Student: The target is the PTS glucose transporter subunit IIA from Corynebacterium.

Target sequence: MTAVCSPIDGVAAALADVPDEGFASGMVGAGLAVVPSAEGVMDVAAPVAGKVMRIMPHALVIMTPENRGVLVHVGIDTVHMKGEGFTVHAAKKDRVEVRDVLITADVAAIRAAGHDPICPVVIMESVAEDIGDVAAPGNPVAMGDPLFLA

Starting binder: DKEILKEIERALLRKYVNFRIEIEEIILNVNDNPEDPIYVKILKQLKKQASYLMKLLKEVRKELKKQ

Co-folded model of the target and the binder:
């Protein structure tokens, strides 16, 4: 089992509290979310070691050595910002470690655009039985702290 | 029976996730004309397919809970 770590400083939250039905119902995958503590610009780091499978200004997918995709989505509906407020620091196929900063995101810009900055962190295509609990909703977490086991 | 439903669940999850990714890719990569009829039509169809898959997933999960 491998720890999936928080990509940001914040407070752990249940996926059910994410204002997006696909995340909230567990249909994208199992995991947790993190509410950012930052009011402005924050670093978004790799949640696991692996290879960057996909990276966008507002989202990233890391493929683990066990062939599992770990998705971090920065805010909700933030695709509509078209990269405004985000800077990408990595490319597809890059090999990364936990705490490597892959995206810089401006939480103030996300809120100003009318979006919730909550960040779901999930194992894509997984179900609740596939993961083990580490952090509980309401727990403060720092970048790199374990959120759940996979 | 139960194992078949779990396999169906996994297949539907994969398909749903792929539609979600495709929707975001289209939104991100389309030009700045959100009222283009082709763009609006394609996006609407993909969102409808994703919504349908979500309904199917909910039904499969209800059946799994009965087991």
């Amino acid at each position: 089992m491998t720890a999936v770590c928080s990509p940001i400083d914040g407070v752990a939250a249940a996926l059910a509290d994410v204002p997006d039905e696909g995340f909230a119902s567990g249909m994208v995958g199992a995991g947790l979310a993190v509410v950012p503590s930052a009011e402005g610009v924050m670093d978004v780091a790799a949640p696991v070691a692996g290879k960057v499978m996909r990276i966008m200004p507002h989202a990233l997918v890391i493929m683990t050595p066990e062939n599992r995709g770990v998705l971090v989505h920065v805010g909700i509906d933030t695709v509509h910002m078209k990269g405004e407020g985000f800077t990408v620091h990595a490319a597809k196929k890059d090999r990364v470690e936990v705490r490597d900063v892959l995206i810089t995101a401006d939480v103030a810009a996300i809120r100003a655009a009318g979006h919730d900055p909550i960040c779901p962190v999930v194992i894509m295509e997984s179900v609740a039985e596939d993961i083990g609990d580490v952090a509980a909703p309401g727990n403060p977490v720092a970048m790199g702290d374990p959120l759940f086991l996979a | 029976d139960k194992e078949i439903l779990k396999e169906i669940e996994r297949a539907l999850l994969r398909k749903y996730v792929n539609f979600r990714i495709e929707i975001e890719e289209i939104i991100l990569n389309v030009n700045d004309n959100p009222e283009d009829p082709i763009y609006v039509k394609i996006l609407k169809q993909l969102k409808k397919q994703a919504s349908y898959l979500m309904k199917l997933l909910k039904e499969v999960r209800k059946e799994l809970k009965k087991q």

Tutor: All structures and outcomes here are computed rather than measured, so every statement about binding is a prediction.

Student: The first trial is Glu9Trp/Glu24Arg in the binder. What happens?

Tutor: The pair is predicted to be severely damaging, and the variant has no reliable bound position. In the starting design, Glu9 only grazes target Val127, whereas Glu24 hydrogen-bonds to target His58 and His73 and rests against Val79. A long, positive arginine probably suits those histidines poorly, though the tryptophan could contribute too. The starting design remains the parent.

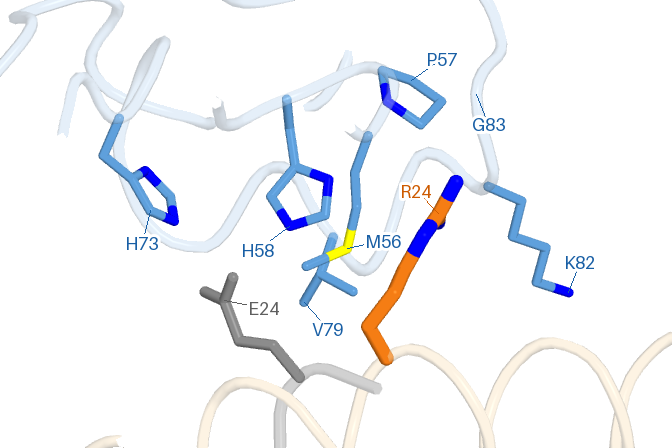
Binder Glu24Arg near target His58, His73 and Val79, with the old side chain gray, the new one orange and target residues blue. The close-ups each come from a single predicted structure, whose polar contacts are dashed; the text goes by what most predictions agree on, which may be fewer bonds.

Student: What about Tyr16Ile/Arg20Thr?

Tutor: Predicted binding is far weaker, again without a dependable placement. The parent's Tyr16 lies against target Gly22 and Met27, and its Arg20 forms a salt bridge with target Asp20. Both replacements are shorter, and threonine is uncharged, so they plausibly fail to reach or satisfy those partners. Neither is kept.

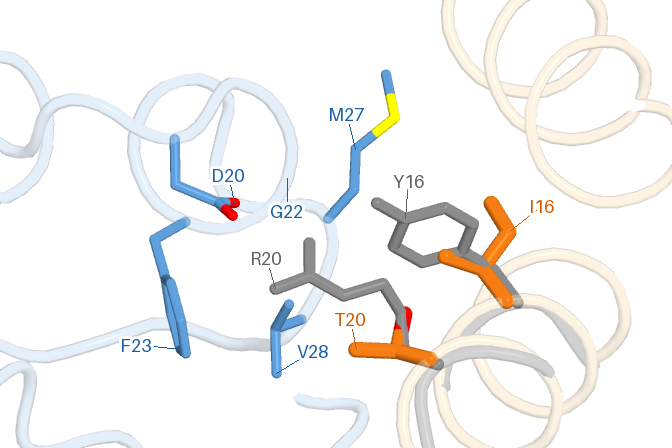
Binder Tyr16Ile/Arg20Thr, laid onto the parent's pose, near target Asp20, Gly22 and Met27.

Student: How does Ile21Phe fare?

Tutor: It is predicted to be tolerated, with no real gain. On the binder's first helix, Ile21 touches target Arg54, and the larger ring also reaches target Met56, Val61, Leu71 and Met124. Binder Arg20 gains contact with target Val28, while binder Glu24 stops packing against target His73. The wider contact brings no evident benefit, and the parent stays.

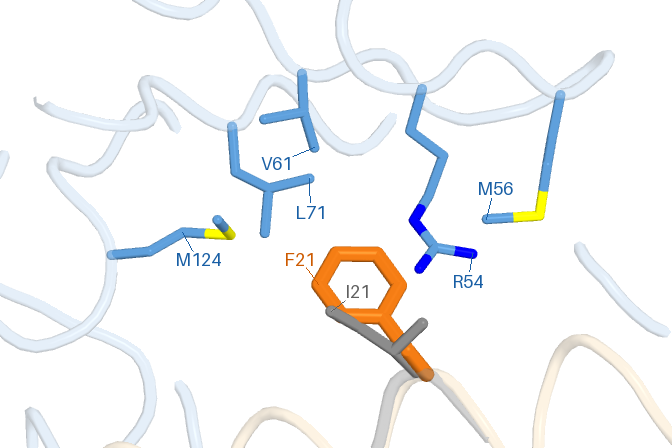
Binder Ile21Phe among target Arg54, Met56, Val61, Leu71 and Met124.

Student: And Val30Trp?

Tutor: This swap is expected to enhance affinity, and it joins the parent. Binder position 30 sits in the loop between the helices, where valine and tryptophan make the same backbone hydrogen bond to target Lys82. The contacts do not explain the improvement.

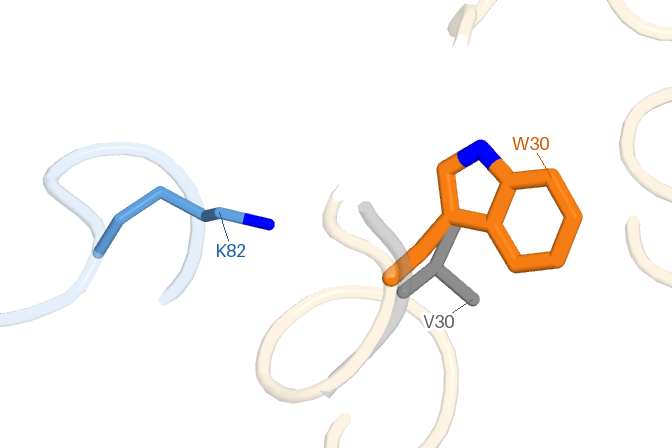
Binder Val30Trp beside target Lys82.

Student: What does Ile21Phe/Glu25Asp/Leu28Phe/Asn33Asp do?

Tutor: The set is predicted to be advantageous, so all four swaps carry forward. Binder Phe21 touches target Arg54 and Met124, and Asp25 preserves the salt bridge that Glu25 makes with that arginine. Binder Phe28, like the leucine, lies against target Met56, Pro57 and Lys82, and it adds a backbone hydrogen bond to the lysine. Loop position 33 has no lasting target contact either way.

Ile21Phe alone makes little difference in the earlier parent. A better fit from the ring at 28 is plausible, but no single swap can take the credit.

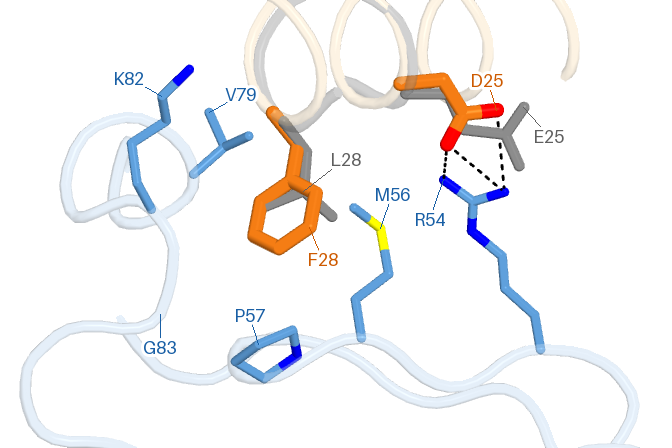
Binder Leu28Phe and Glu25Asp near target Arg54, Met56, Pro57 and Lys82.

Student: How about Arg10Tyr?

Tutor: Predicted binding is about the same. The parent's Arg10 forms a salt bridge with target Asp130 and a hydrogen bond to the backbone of target Glu125. Tyrosine offers just a hydrogen bond to Asp130, which suggests the positive charge is dispensable. The parent keeps its arginine.

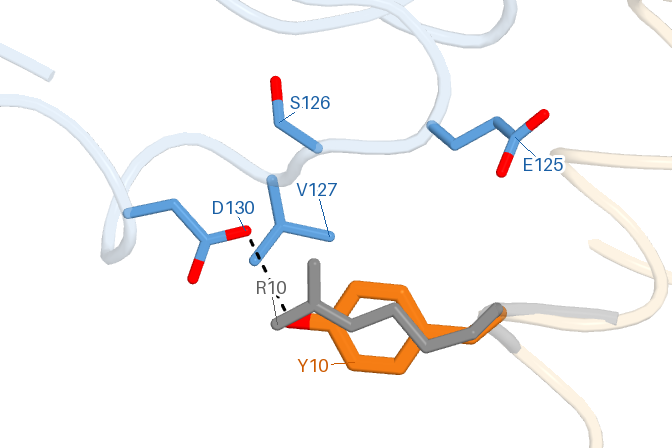
Binder Arg10Tyr near target Glu125 and Asp130.

Student: What comes of Asn31Arg?

Tutor: Affinity is expected to hold steady, and the swap is not adopted. Asn31, in the binder's loop, merely brushes target Lys82, and arginine finds no lasting partner. Binder Phe28 loses its backbone hydrogen bond to that lysine, so this bond may matter little by itself.

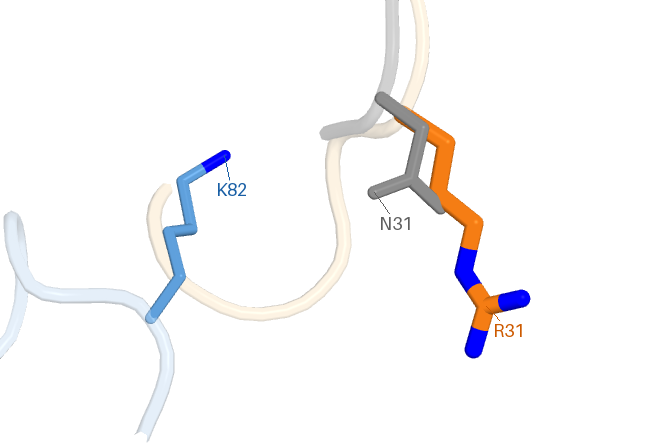
Binder Asn31Arg near target Lys82.

Student: And Ile27Lys/Met54Gln?

Tutor: Together they are expected to reduce affinity, so the parent stands. Binder Lys27 keeps the isoleucine's contacts with target Val79 and His80 and its backbone bond to target Lys82, but brings a charge to a spot that may prefer a nonpolar group. On the second helix, binder Met54 touches target Glu21 and Met27, while the more polar glutamine retains only Met27. Either swap could be responsible.

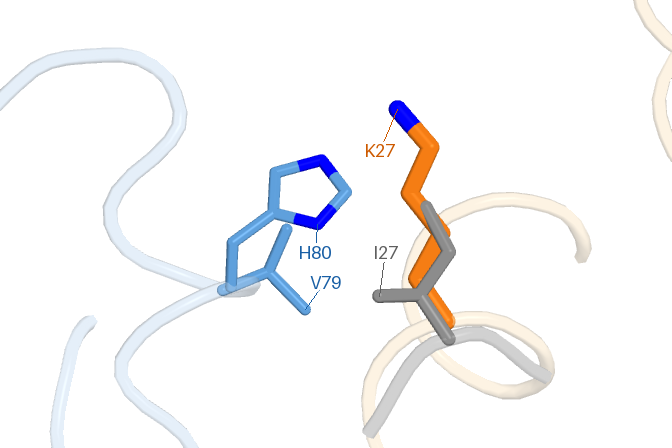
Binder Ile27Lys against target Val79 and His80.

Student: What is the effect of Tyr16Gln/Asp25Ser/Phe28Asn/Arg61Met?

Tutor: Predicted binding is much weaker, and the set is dropped. Binder Gln16 still touches target Met27 but gives up the tyrosine's contacts with Gly22 and Val28. Binder Ser25 loses the salt bridge to target Arg54, and Asn28 only skims the surface that phenylalanine covers. Binder Met61 trades a hydrogen bond to the backbone of target Ser25 for contact with Met27. Losing two rings and a charge pair probably outweighs the small gains elsewhere.

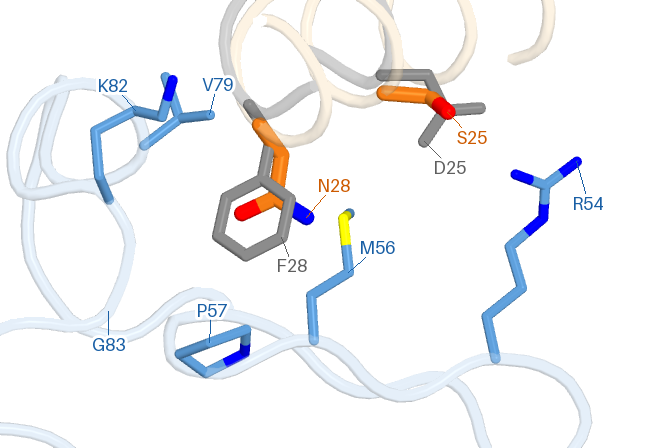
Binder Phe28Asn and Asp25Ser near target Arg54, Met56, Pro57 and Lys82.

Student: What about Lys58Tyr/Arg61Trp?

Tutor: Predicted binding is stronger, and this becomes the parent. Both positions are on the binder's second helix. Tyr58 replaces the lysine's salt bridge to target Glu21 with a hydrogen bond, stays against target Met27 and adds contact with Ser25. Trp61 gives up the arginine's bond to the target Ser25 backbone and settles against Met27. Broad rings likely suit the flexible, nonpolar methionine, although their separate contributions are unknown.

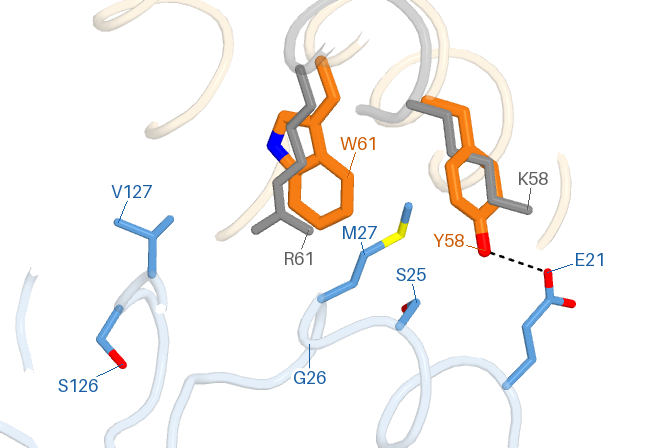
Binder Lys58Tyr/Arg61Trp around target Glu21, Ser25 and Met27.

Student: How does Leu56Ala do?

Tutor: It is predicted to be tolerated without improving on the parent, which stays. Neither leucine nor alanine at this second-helix position stays in touch with the target, consistent with so little change.

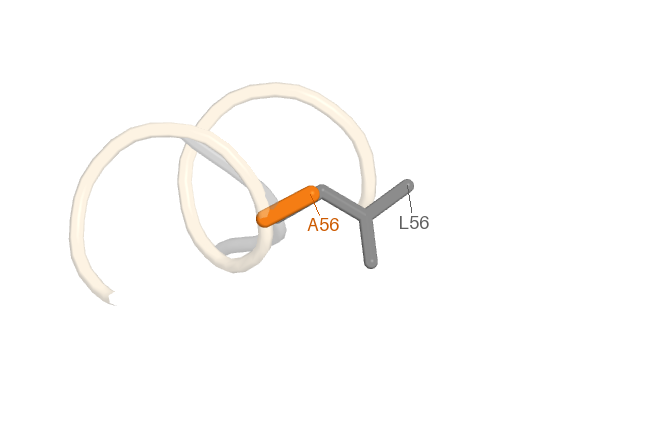
Binder Leu56Ala, with no target residue close enough to be drawn.

Student: And Arg10Glu?

Tutor: Predicted binding hardly moves, so the parent is unchanged. In this parent, Arg10 only grazes target Glu125, and glutamate makes no lasting contact. Since tyrosine and a reversed charge are both tolerated, binder position 10 appears to contribute little.

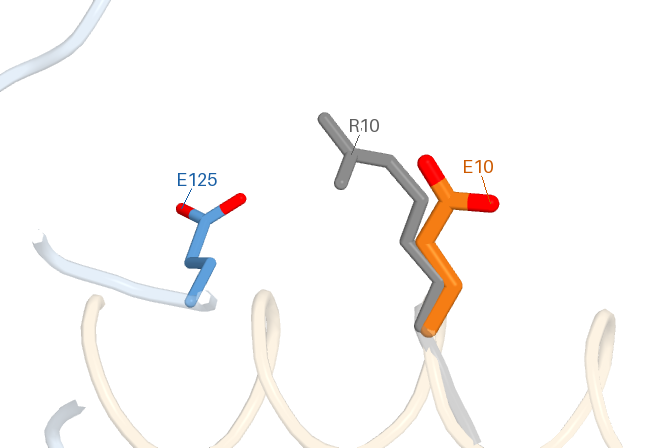
Binder Arg10Glu near target Glu125.

Student: What happens with Lys6Glu/Arg14Met/Asn31Leu/Leu57Ala?

Tutor: The combination is expected to reduce affinity sharply and is discarded. Binder Met14 still lies against target Glu125 but cannot form the arginine's salt bridge. Binder Ala57 touches target Met27 with a much smaller side chain. Position 6 stays clear of the target, and binder Leu31 gains a backbone hydrogen bond to target Lys82.

Elsewhere, binder Asp32 gains a salt bridge to that lysine, but Trp30 loses its bond to it, and binder Tyr58 loses its bond to target Glu21. The missing charge at 14 and reduced bulk at 57 are plausible causes, though neither is isolated.

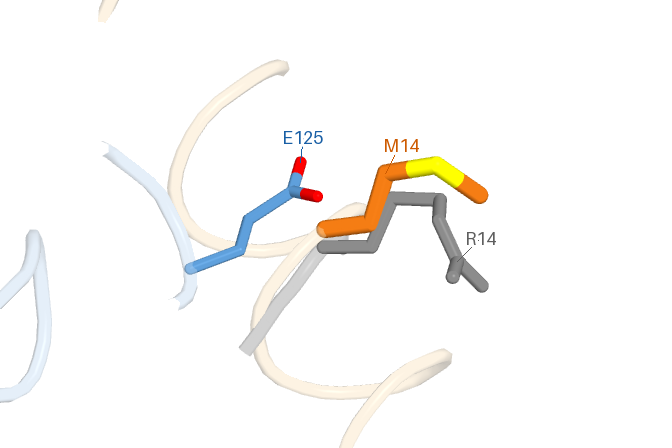
Binder Arg14Met beside target Glu125.

Student: What about Arg14His/Ile27Asn/Phe28Glu/Trp61Glu?

Tutor: These swaps are predicted to be highly damaging, leaving no trustworthy bound arrangement, and none is kept. In the parent, Arg14 pairs with target Glu125, Ile27 meets target Val79 and His80, Phe28 covers target Met56 and Pro57, and Trp61 meets target Met27. Histidine is shorter than arginine and mostly neutral, while the other swaps put polar groups at largely nonpolar contacts. Several anchors probably suffer at once.

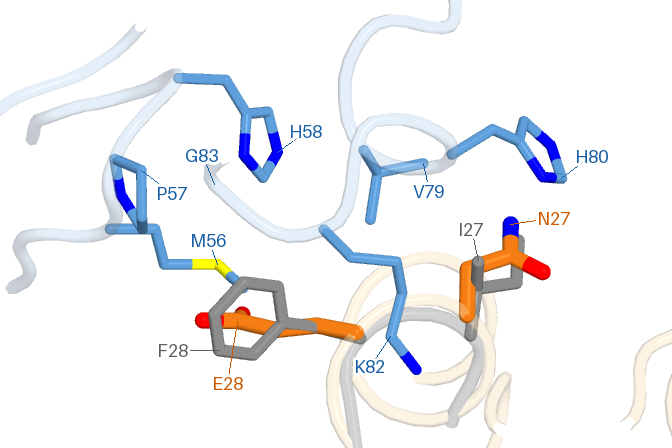
Binder Phe28Glu and Ile27Asn, laid onto the parent's pose, near target Met56, Pro57, Val79 and His80.

Student: How does Leu13Met compare?

Tutor: Predicted binding is essentially unchanged. Binder Leu13 touches target Met27 and Glu125, whereas methionine touches Glu125 and Val127. One nonpolar contact seems to substitute for another, and the parent retains leucine.

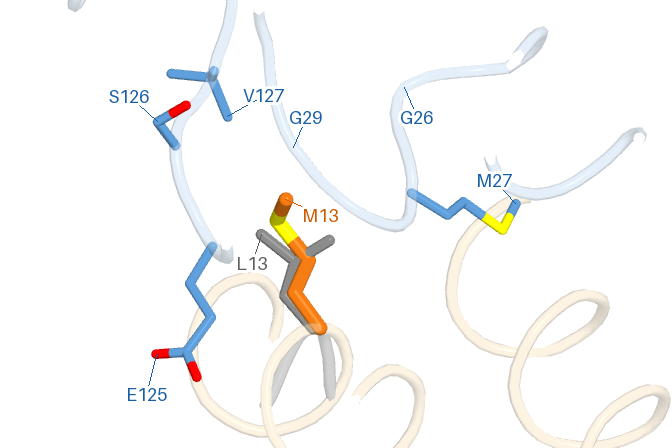
Binder Leu13Met near target Met27, Glu125 and Val127.

Student: And Arg14Asn/Glu24Leu?

Tutor: Predicted binding is far weaker, with no credible docked position, so the parent stays. Asparagine lacks the charge that binder Arg14 presents to target Glu125, and leucine's side chain cannot make the hydrogen bonds of binder Glu24 to target His58 and His73. Either loss might account for the result.

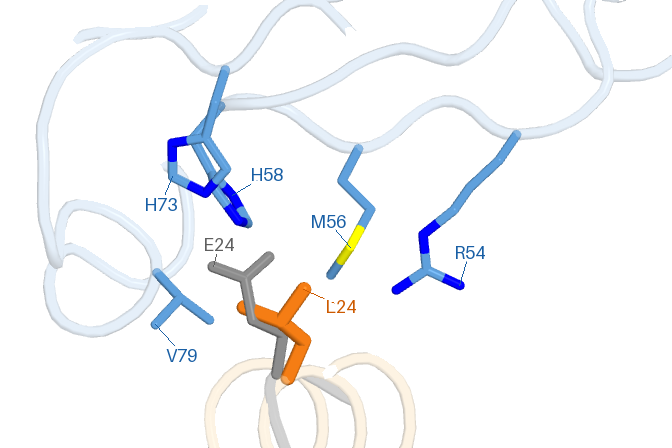
Binder Glu24Leu, laid onto the parent's pose, near target His58, His73 and Val79.

Student: Which design comes out best overall?

Tutor: The one carrying Ile21Phe/Glu25Asp/Leu28Phe/Val30Trp/Asn33Asp/Lys58Tyr/Arg61Trp. Its interface is modelled with confidence, and its predicted binding is much stronger than the starting design's.

Final binder: DKEILKEIERALLRKYVNFRFEIEDIIFNWNDDPEDPIYVKILKQLKKQASYLMKLLYEVWKELKKQ

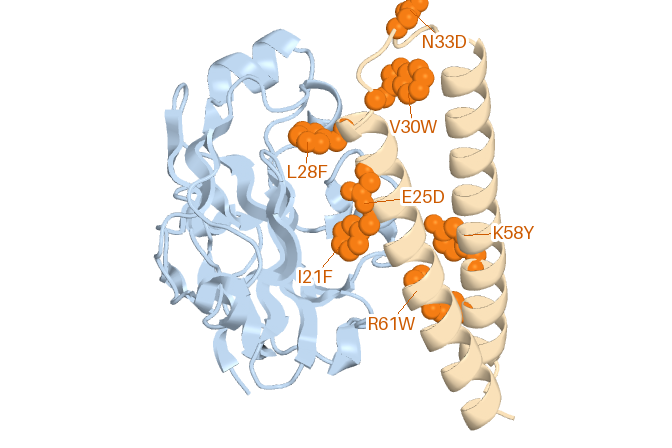
The whole final complex, with the target pale blue, the binder pale orange and side chains that differ from the start as orange spheres.

Student: So what does this target want from a binder?

Tutor: Along the binder's first helix, the predictions favor matched charges and hydrogen bonds: Arg14 for target Glu125, Arg20 for target Asp20, Glu24 for target His58 and His73, and an acid at 25 for target Arg54.

They also favor bulky nonpolar or aromatic groups around target Met27, supplied by binder Tyr16, Met54, Leu57, Tyr58 and Trp61. At the end of the first helix, they favor binder Ile27 against target Val79 and His80, and Phe28 against target Met56 and Pro57. Binder Trp30, whose backbone bonds to target Lys82, is favored for reasons that remain unclear. Binder positions 10, 13, 21, 31 and 56 tolerate the single swaps tried.

The predictions argue against removing the matched charges, shrinking the side chains around target Met27, or making binder positions 27 and 28 polar. Those warnings all come from combined swaps, so they are firmer for the groups than for any one residue.